The target is the THUMP domain of a tRNA sulfurtransferase from Pseudomonas aeruginosa.

Target sequence: REMIERLTCTPGIGHFLEVHEYPLGDFDDILAKCKAHFGDQLAGKTFAVRCKRAGKHAFTSMEVERYVGSGLRRECGAAGIDLKQPEVEVRMEIRLDRLFVIHRQ

The binder is a 118-residue nanobody, starting from this sequence: QVQLVESGGGLVQPGGSLRLSCAASGFTFRISFLIWVRQAPGKGPEWIAYIGLFGAMIRDDSTKGRFTISRDNAKNTLYLQMTSLKPEDTALYYCARLNSRIAEIDYRGPGTQVTVSS

In silico complex, binder last:
């Protein structure tokens, strides 16, 4: 039951970032949050998962990106992963024990 | 309830091999981060090998490539393949789960004894 807690507005650009903050769960929980926020956008599209990370964790950002990328590709009907020019960017940040799922409007 | 149970230890001659197993239950094994640790009498614990979701992460140089960590997610089992065993490898070997958020051990098994003696 996580809600949008912060919006980032960059004046003069006409874009907004929606940031959805959650307690950091396990990798299945992270995948579930990404499916909830991006799943409908992924059908037939290329995508890339981008994870920035701050804190002392047992995992790397690459492990998060691989796990989530594989799950979204398998479960959301995506065309494939394109790390250079994805049609959809699945963006998140992990800071300490918090997960931030970042969605461009 | 989290359980980690090691097996496969025993007495072995120098140069020999052993395969340790760690049977896991009570948590989602395939997304967990796991480690083998050994402790010889009178010494502190020594992290030997650490495995993430996609393979081995870090190994202690003291084993010099003689030990290989692996996992079988279908069987919820962690392995340590040990080769070219030496008397200094004598220790209690245990597997442990890491709390992924702080990279610290949050559960460990009781361990299995490995004794290398001629």
């Amino acid at each position: 039951r996580e809600m949008i807690e912060r919006l980032t507005c960059t004046p003069g650009i006409g874009h907004f970032l929606e940031v959805h903050e959650y307690p950091l769960g396990d990798f299945d929980d992270i995948l579930a949050k990404c499916k909830a926020h991006f799943g409908d956008q992924l059908a037939g599209k290329t995508f890339a998962v981008r994870c920035k990370r701050a804190g002392k964790h047992a995992f790397t950002s690459m492990e998060v990106e691989r796990y989530v990328g594989s799950g979204l590709r398998r479960e959301c009907g995506a065309a494939g992963i394109d790390l250079k020019q994805p049609e959809v960017e699945v963006r998140m940040e992990i800071r300490l024990d918090r997960l931030f799922v970042i969605h461009r409007q | 309830q989290v359980q980690l149970v090691e097996s496969g230890g025993g007495l072995v001659q120098p140069g020999g091999s052993l395969r340790l197993s760690c049977a896991a239950s009570g948590f989602t094994f395939r997304i967990s981060f796991l480690i083998w640790v050994r402790q010889a009498p009178g010494k502190g614990p020594e992290w030997i090998a650490y495995i993430g979701l996609f393979g081995a992460m870090i190994r202690d140089d003291s084993t010099k490539g003689r030990f290989t960590i692996s996992r079988d997610n279908a069987k919820n089992t962690l392995y340590l393949q040990m080769t070219s065993l030496k008397p200094e490898d004598t220790a209690l070997y245990y597997c442990a789960r890491l709390n992924s958020r702080i990279a610290e051990i949050d559960y460990r098994g009781p361990g299995t004894q490995v004794t290398v003696s001629s």

The site on the target combines helical residues (F27, D28, E63, R66 and Y67) with loop residues (L24 to D26, K56 to F59, L96 and D97), so it offers aromatic rings set among charged side chains. Numbering is sequential along each chain and follows no antibody scheme. All structures and outcomes here are predictions from a model, and none has been checked by experiment. Each trial makes one or two substitutions in the incumbent, the best binder so far, and is compared with it.

Trial 1 makes Y50M and L53K in CDR2. Binder Y50 rests on target A58 and hydrogen bonds to its backbone, while binder L53 lies against target F27 and Y67 and uses its own backbone to bond to E63. In the prediction, the pair seems to hurt binding badly. No reliable complex emerges, so new contacts cannot be read. Losing the hydroxyl or putting a charge against aromatic rings could each be costly, and the trial does not separate them.

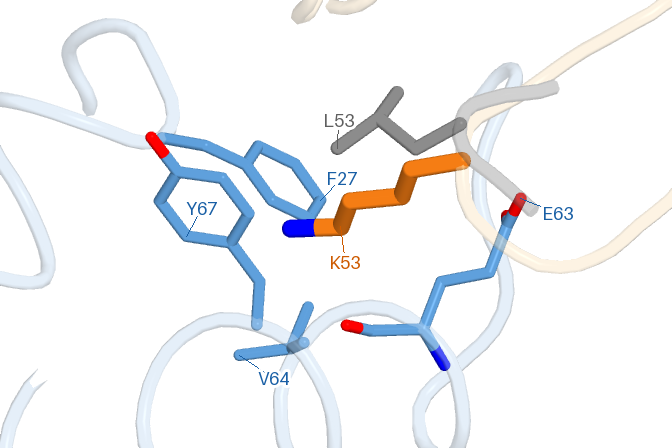
L53K laid onto the earlier design's pose, with the old side chain in gray, the new one in orange, and target F27, E63, V64 and Y67 in blue. Throughout, dashed lines are the polar contacts of just the one model drawn; the text goes by what most predictions agree on, which may be fewer bonds.

Trial 2 makes I31F in CDR1, where the isoleucine nestles among target D26, F27, D28 and Y67. Basically, I31F pushes predicted binding sharply downward. The model cannot place the variant with confidence. A rigid ring may be too large for a space that suits a compact branched side chain.

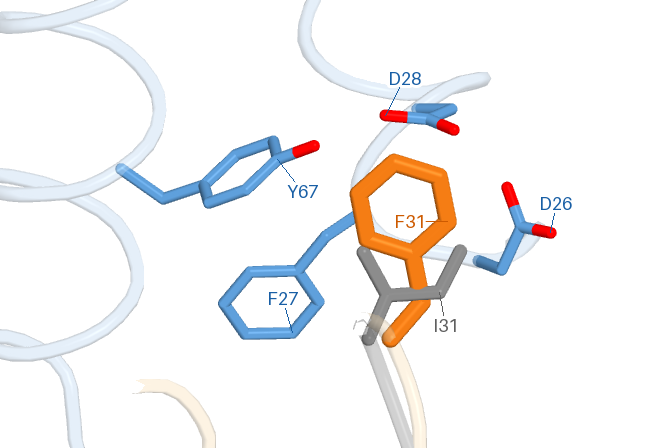
I31F laid onto the earlier design's pose, beside target D26, F27, D28 and Y67.

Trial 3 makes F33M, also in CDR1. The phenylalanine touches target F27, A58, F59 and E63, bridging helix and loop. What F33M produces in the model is much weaker binding, with no dependable docking arrangement. Methionine is still hydrophobic, which suggests that the flat shape of the ring matters beside the two target phenylalanines.

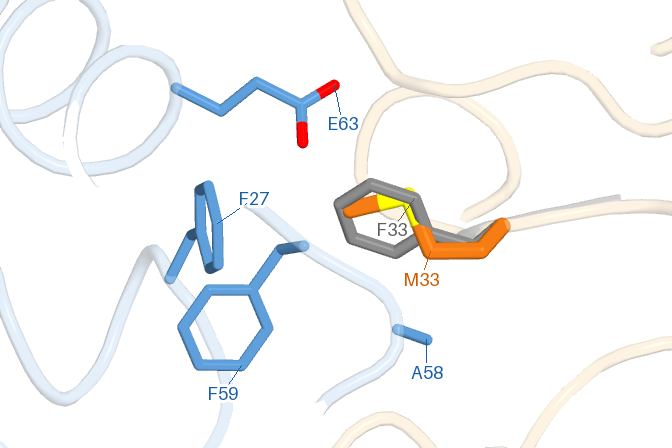
F33M with target F27, A58, F59 and E63.

Trial 4 makes F33N, putting a small amide in place of that same ring next to target F27 and F59. If you make F33N in this binder, expected binding goes down steeply. The placement is again uncertain. Asparagine probably covers less of this nonpolar patch and pays a price for leaving water.

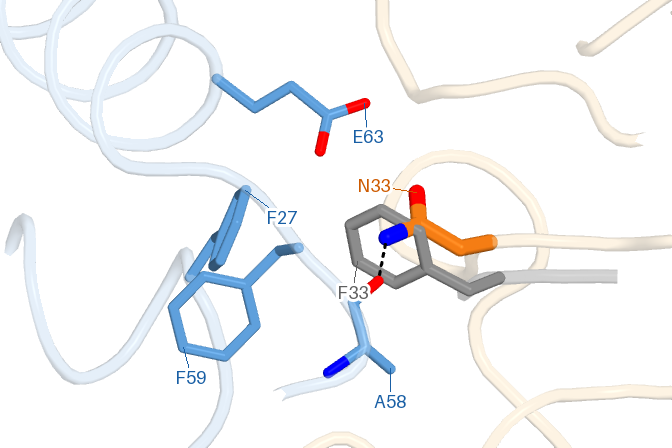
F33N beside target F27, A58, F59 and E63.

Trial 5 makes F54V in CDR2, where the ring lies along the target helix at E63, R66 and Y67. Binding is computed for the F54V variant, and the result is a large loss relative to the incumbent. There is no trustworthy geometry to inspect, but valine may be too short to span these three side chains.

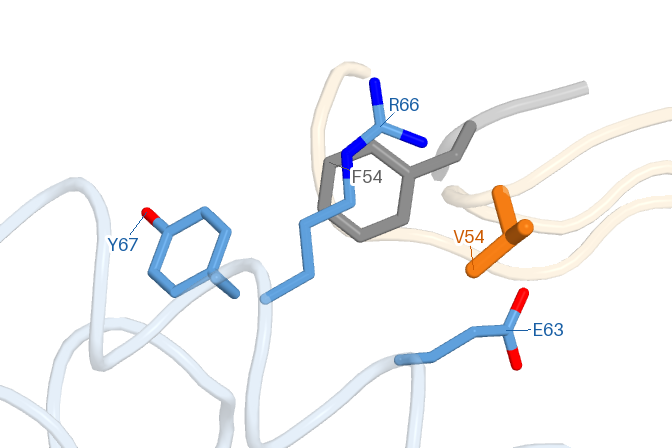
F54V with target E63, R66 and Y67.

Trial 6 combines F33L with S100T in CDR3. Binder F33 meets the patch around target F27, while binder S100 touches target F59 and shares a backbone-to-backbone hydrogen bond with A58. It seems from the model that this variant binds far less strongly than the incumbent, and no convincing complex forms. Leucine may be a poor substitute for the ring, although the extra methyl of threonine could also contribute.

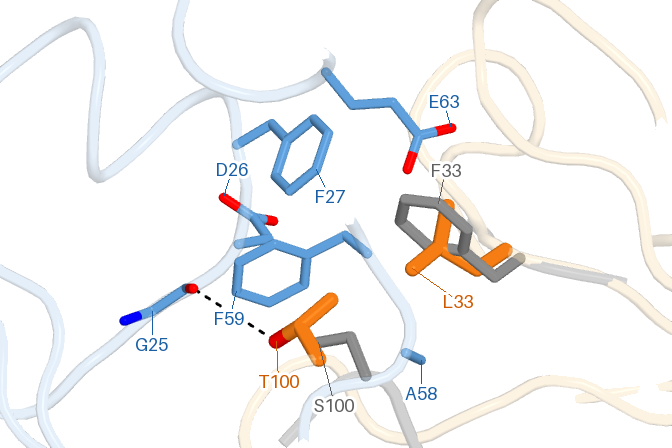
F33L and S100T among target G25, D26, F27, A58, F59 and E63.

Trial 7 makes F54H, changing the kind of ring that faces target E63, R66 and Y67. This substitution seems to hurt predicted binding severely, and the binder's position is left unresolved. Histidine is smaller and more polar than phenylalanine, so aromatic character alone is apparently not enough here.

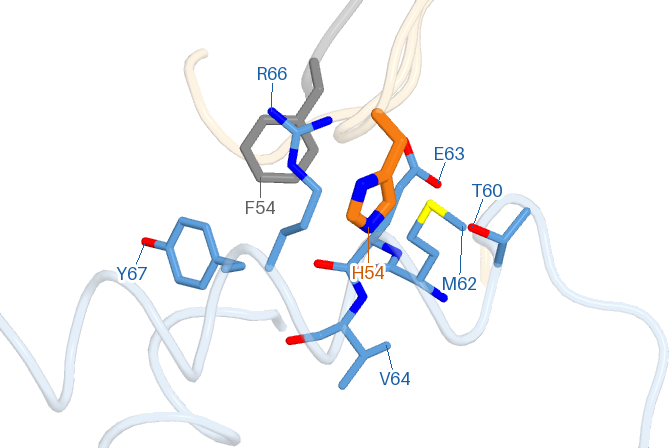
F54H laid onto the earlier design's pose, with target T60, M62, E63, V64, R66 and Y67.

Trial 8 makes R30N in CDR1. The arginine forms a salt bridge with target D28 and a hydrogen bond to target Y67. Basically, R30N pushes computed binding a long way downward. The model settles on no credible arrangement. A neutral asparagine cannot keep the salt bridge and probably lacks the reach to serve both partners.

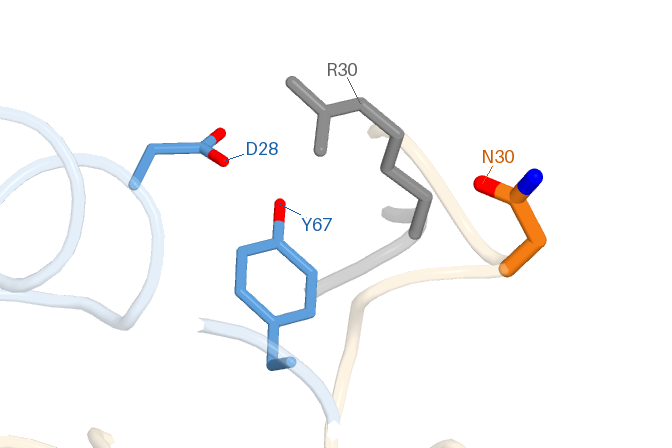
R30N with target D28 and Y67.

Trial 9 pairs F33S with S100I. Both original residues contact target A58 and F59, and binder F33 also reaches target F27 and E63. What the pair produces is much weaker predicted binding, without a reliable structure. Removing the ring is a plausible cause, given the single substitutions at position 33, and the effect of the isoleucine itself remains unknown.

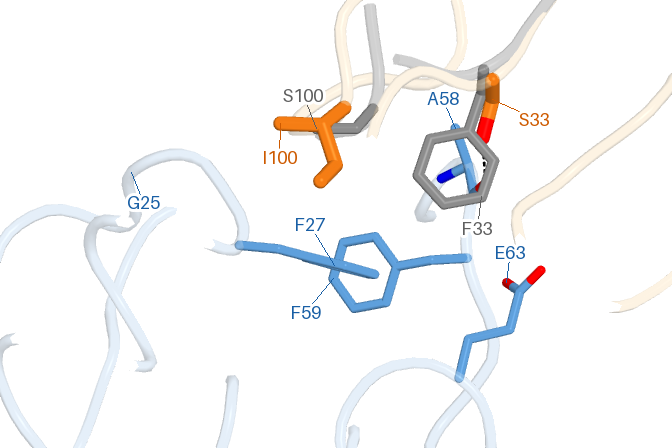
S100I and F33S among target G25, F27, A58, F59 and E63.

Trial 10 makes L53T, at the leucine that leans on target F27 and Y67. If you make L53T in this binder, modelled binding goes down markedly. The docking is too uncertain to yield contacts. Threonine is shorter and carries a hydroxyl, so it likely fills the space beside the two rings less well.

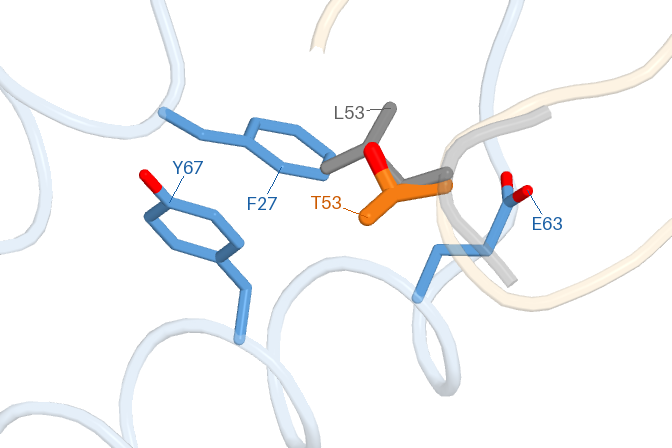
L53T with target F27, E63 and Y67.

Trial 11 combines F33A and F54Y, changing the ring beside target F27 and F59 and the ring along target E63, R66 and Y67. Predicted binding is examined for this variant, and the result is a heavy loss relative to the incumbent. No firm placement is found. The gap left by alanine could account for that and would mask any effect of the tyrosine. The starting design remains the incumbent.

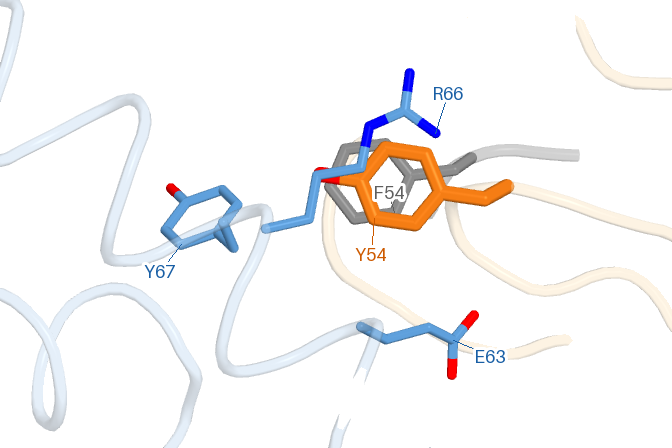
F54Y with target E63, R66 and Y67.

Trial 12 makes I102N in CDR3, where the isoleucine only grazes target K56. It seems that the I102N variant binds more strongly than the incumbent in the model, and it is carried forward. The asparagine also just brushes K56, so the contacts do not explain the gain. A polar side chain may simply be better suited to the rim of the interface.

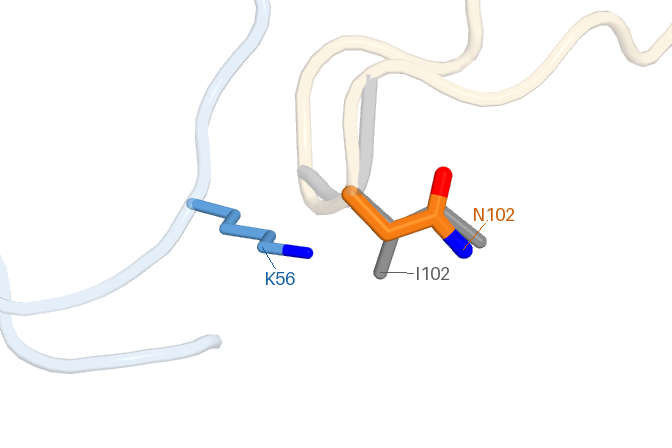
I102N beside target K56.

Trial 13 adds S100M to the design carrying I102N. The serine touches target F59 and pairs its backbone with that of target A58. S100M seems to help predicted binding, and the variant becomes the incumbent. Methionine keeps both interactions and extends to target D26 and F27, while binder A103 picks up a contact with target K56. The likely reason is that a long, flexible side chain fills nonpolar space that serine cannot reach, without disturbing the backbone bond.

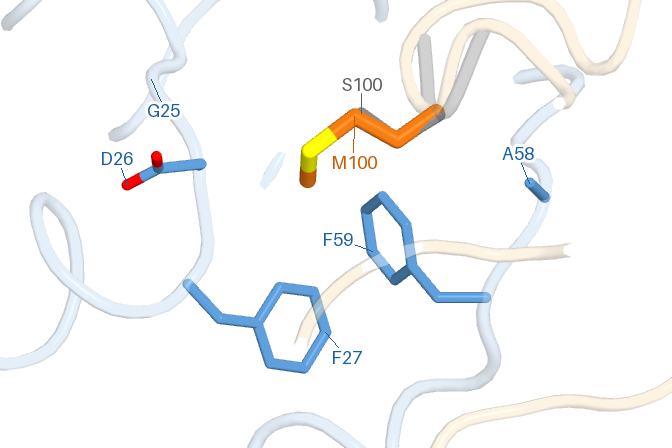
S100M among target G25, D26, F27, A58 and F59.

Trial 14 makes L98M and N102W in CDR3. Binder L98 sits against target A58, and binder N102 is in marginal contact with target K56. Basically, the pair pushes expected binding far downward, and neither substitution is kept. M98 hardly reaches A58, and W102 merely skims target K56 and D97. Binder A103 shifts from target A58 to H57. Looser packing at position 98 or a bulky ring with little to cover at position 102 could be responsible.

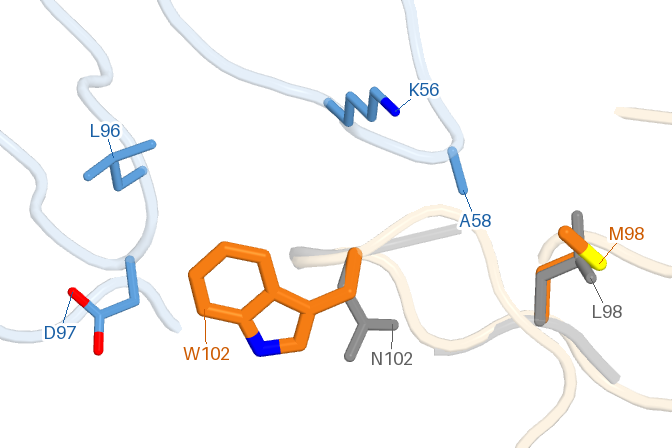
N102W and L98M with target K56, A58, L96 and D97.

Trial 15 combines F54Y with L98R. Binder F54 lies along target E63, R66 and Y67, and binder L98 touches target A58. What the pair produces, where the target is concerned, is tighter predicted binding, and both substitutions join I102N and S100M in the incumbent.

Y54 stays against E63 and R66 and hydrogen bonds to the backbone of target Y67, while R98 preserves the contact with A58. Elsewhere, binder R101 gains a contact with target D97, binder A103 moves from target A58 to H57, and binder Y50 loses its bond to the A58 backbone. The tyrosine hydroxyl may anchor the ring, and the arginine may suit a site with several acidic residues, but neither can be credited alone. The result does suggest that F33A was the main liability in trial 11.

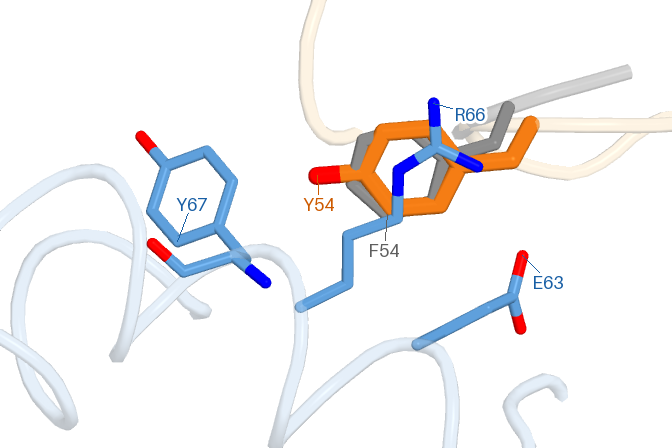
F54Y alongside target E63, R66 and Y67.

Trial 16 makes L53F. The leucine contacts target F27 and Y67, with its backbone bonded to target E63. If you make L53F in this binder, computed binding goes down sharply. The phenylalanine still touches both rings, but the backbone bond disappears. Binder R101 also leaves target D97, and binder M100 gains a contact with target G25. The extra bulk probably nudges CDR2 out of its close fit with the helix.

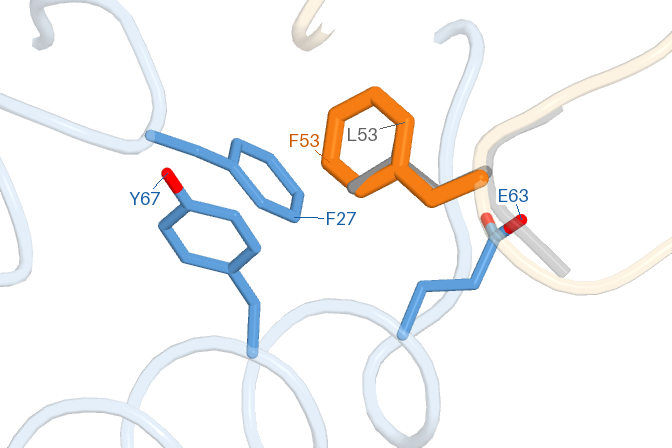
L53F with target F27, E63 and Y67.

Trial 17 makes Y54S, at the tyrosine that covers target E63 and R66 and bonds to the backbone of Y67. Binding is modelled for the Y54S variant, and the result is a large loss relative to the incumbent. Serine touches E63 and hydrogen bonds to it through both backbone and side chain, but no longer reaches R66 or Y67. Binder M100 again picks up target G25. The local hydrogen bonds apparently cannot replace the broad surface of a ring.

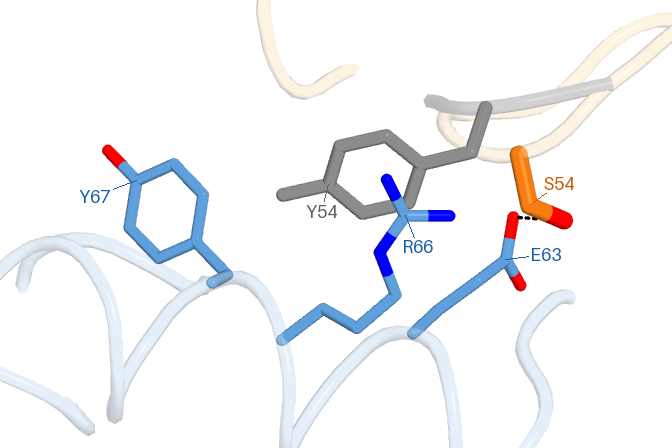
Y54S with target E63, R66 and Y67.

Trial 18 makes Y54E, placing an acid where the tyrosine meets target E63, R66 and Y67. It seems from the prediction that the Y54E variant binds much less strongly than the incumbent. Glutamate lies against R66 and forms a salt bridge with it, yet gives up E63 and Y67, and binder R101 loses touch with target D97. An exposed ion pair is probably poor compensation for the ring, and the nearby E63 may repel the new charge.

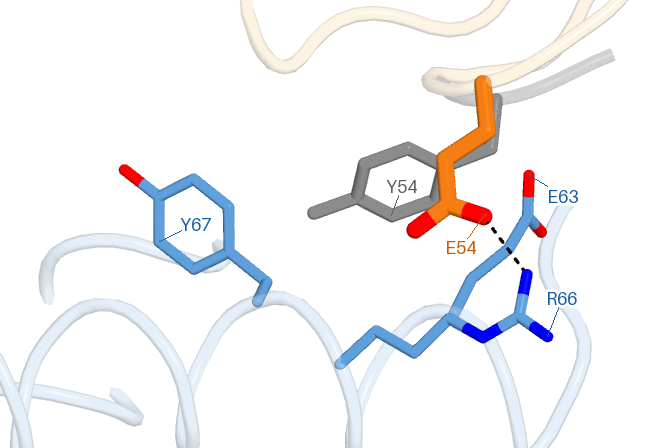
Y54E beside target E63, R66 and Y67.

The best design of the series carries F54Y, L98R, S100M and I102N. Its predicted binding is far better than that of the starting design, and its interface is modelled with confidence.

Final sequence: QVQLVESGGGLVQPGGSLRLSCAASGFTFRISFLIWVRQAPGKGPEWIAYIGLYGAMIRDDSTKGRFTISRDNAKNTLYLQMTSLKPEDTALYYCARRNMRNAEIDYRGPGTQVTVSS

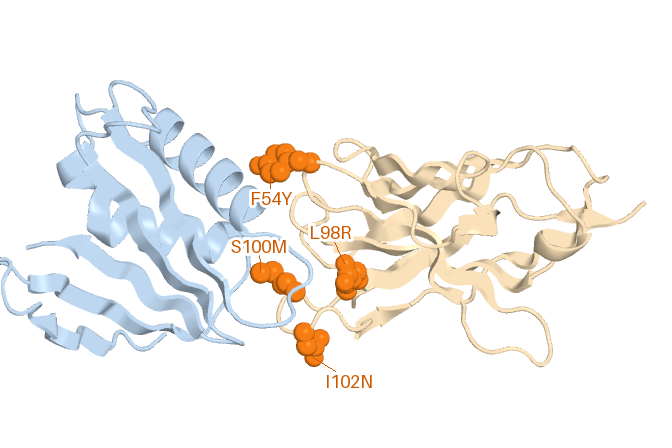
The whole final complex, with the target in pale blue, the binder in pale orange, and the side chains that differ from the start as orange spheres.

The predictions favor a binder that surrounds target F27 and its aromatic neighbors F59 and Y67 with closely fitted nonpolar side chains. On the binder, that means a compact isoleucine at 31, a phenylalanine ring at 33, a leucine at 53 and a long, flexible methionine at 100. Position 54 does best with a full-sized ring along target E63 and R66, and tyrosine there can also bond to the backbone of target Y67.

Around this core, the favored polar links join binder R30 to target D28 and Y67, the binder backbone at 53 and 100 to target E63 and A58 respectively, and binder R101 to the backbone of target L24. At the rim, asparagine is preferred to isoleucine at binder position 102. Arginine at 98 keeps contact with target A58, although its support comes only from the pairing with Y54.

The predictions argue against replacing the ring at 33, enlarging 31 or 53 to phenylalanine, putting a short polar residue at 30 or 53, and trading the ring at 54 for a smaller or acidic side chain. On this target, a new hydrogen bond or salt bridge is not expected to pay for the loss of well-fitted packing.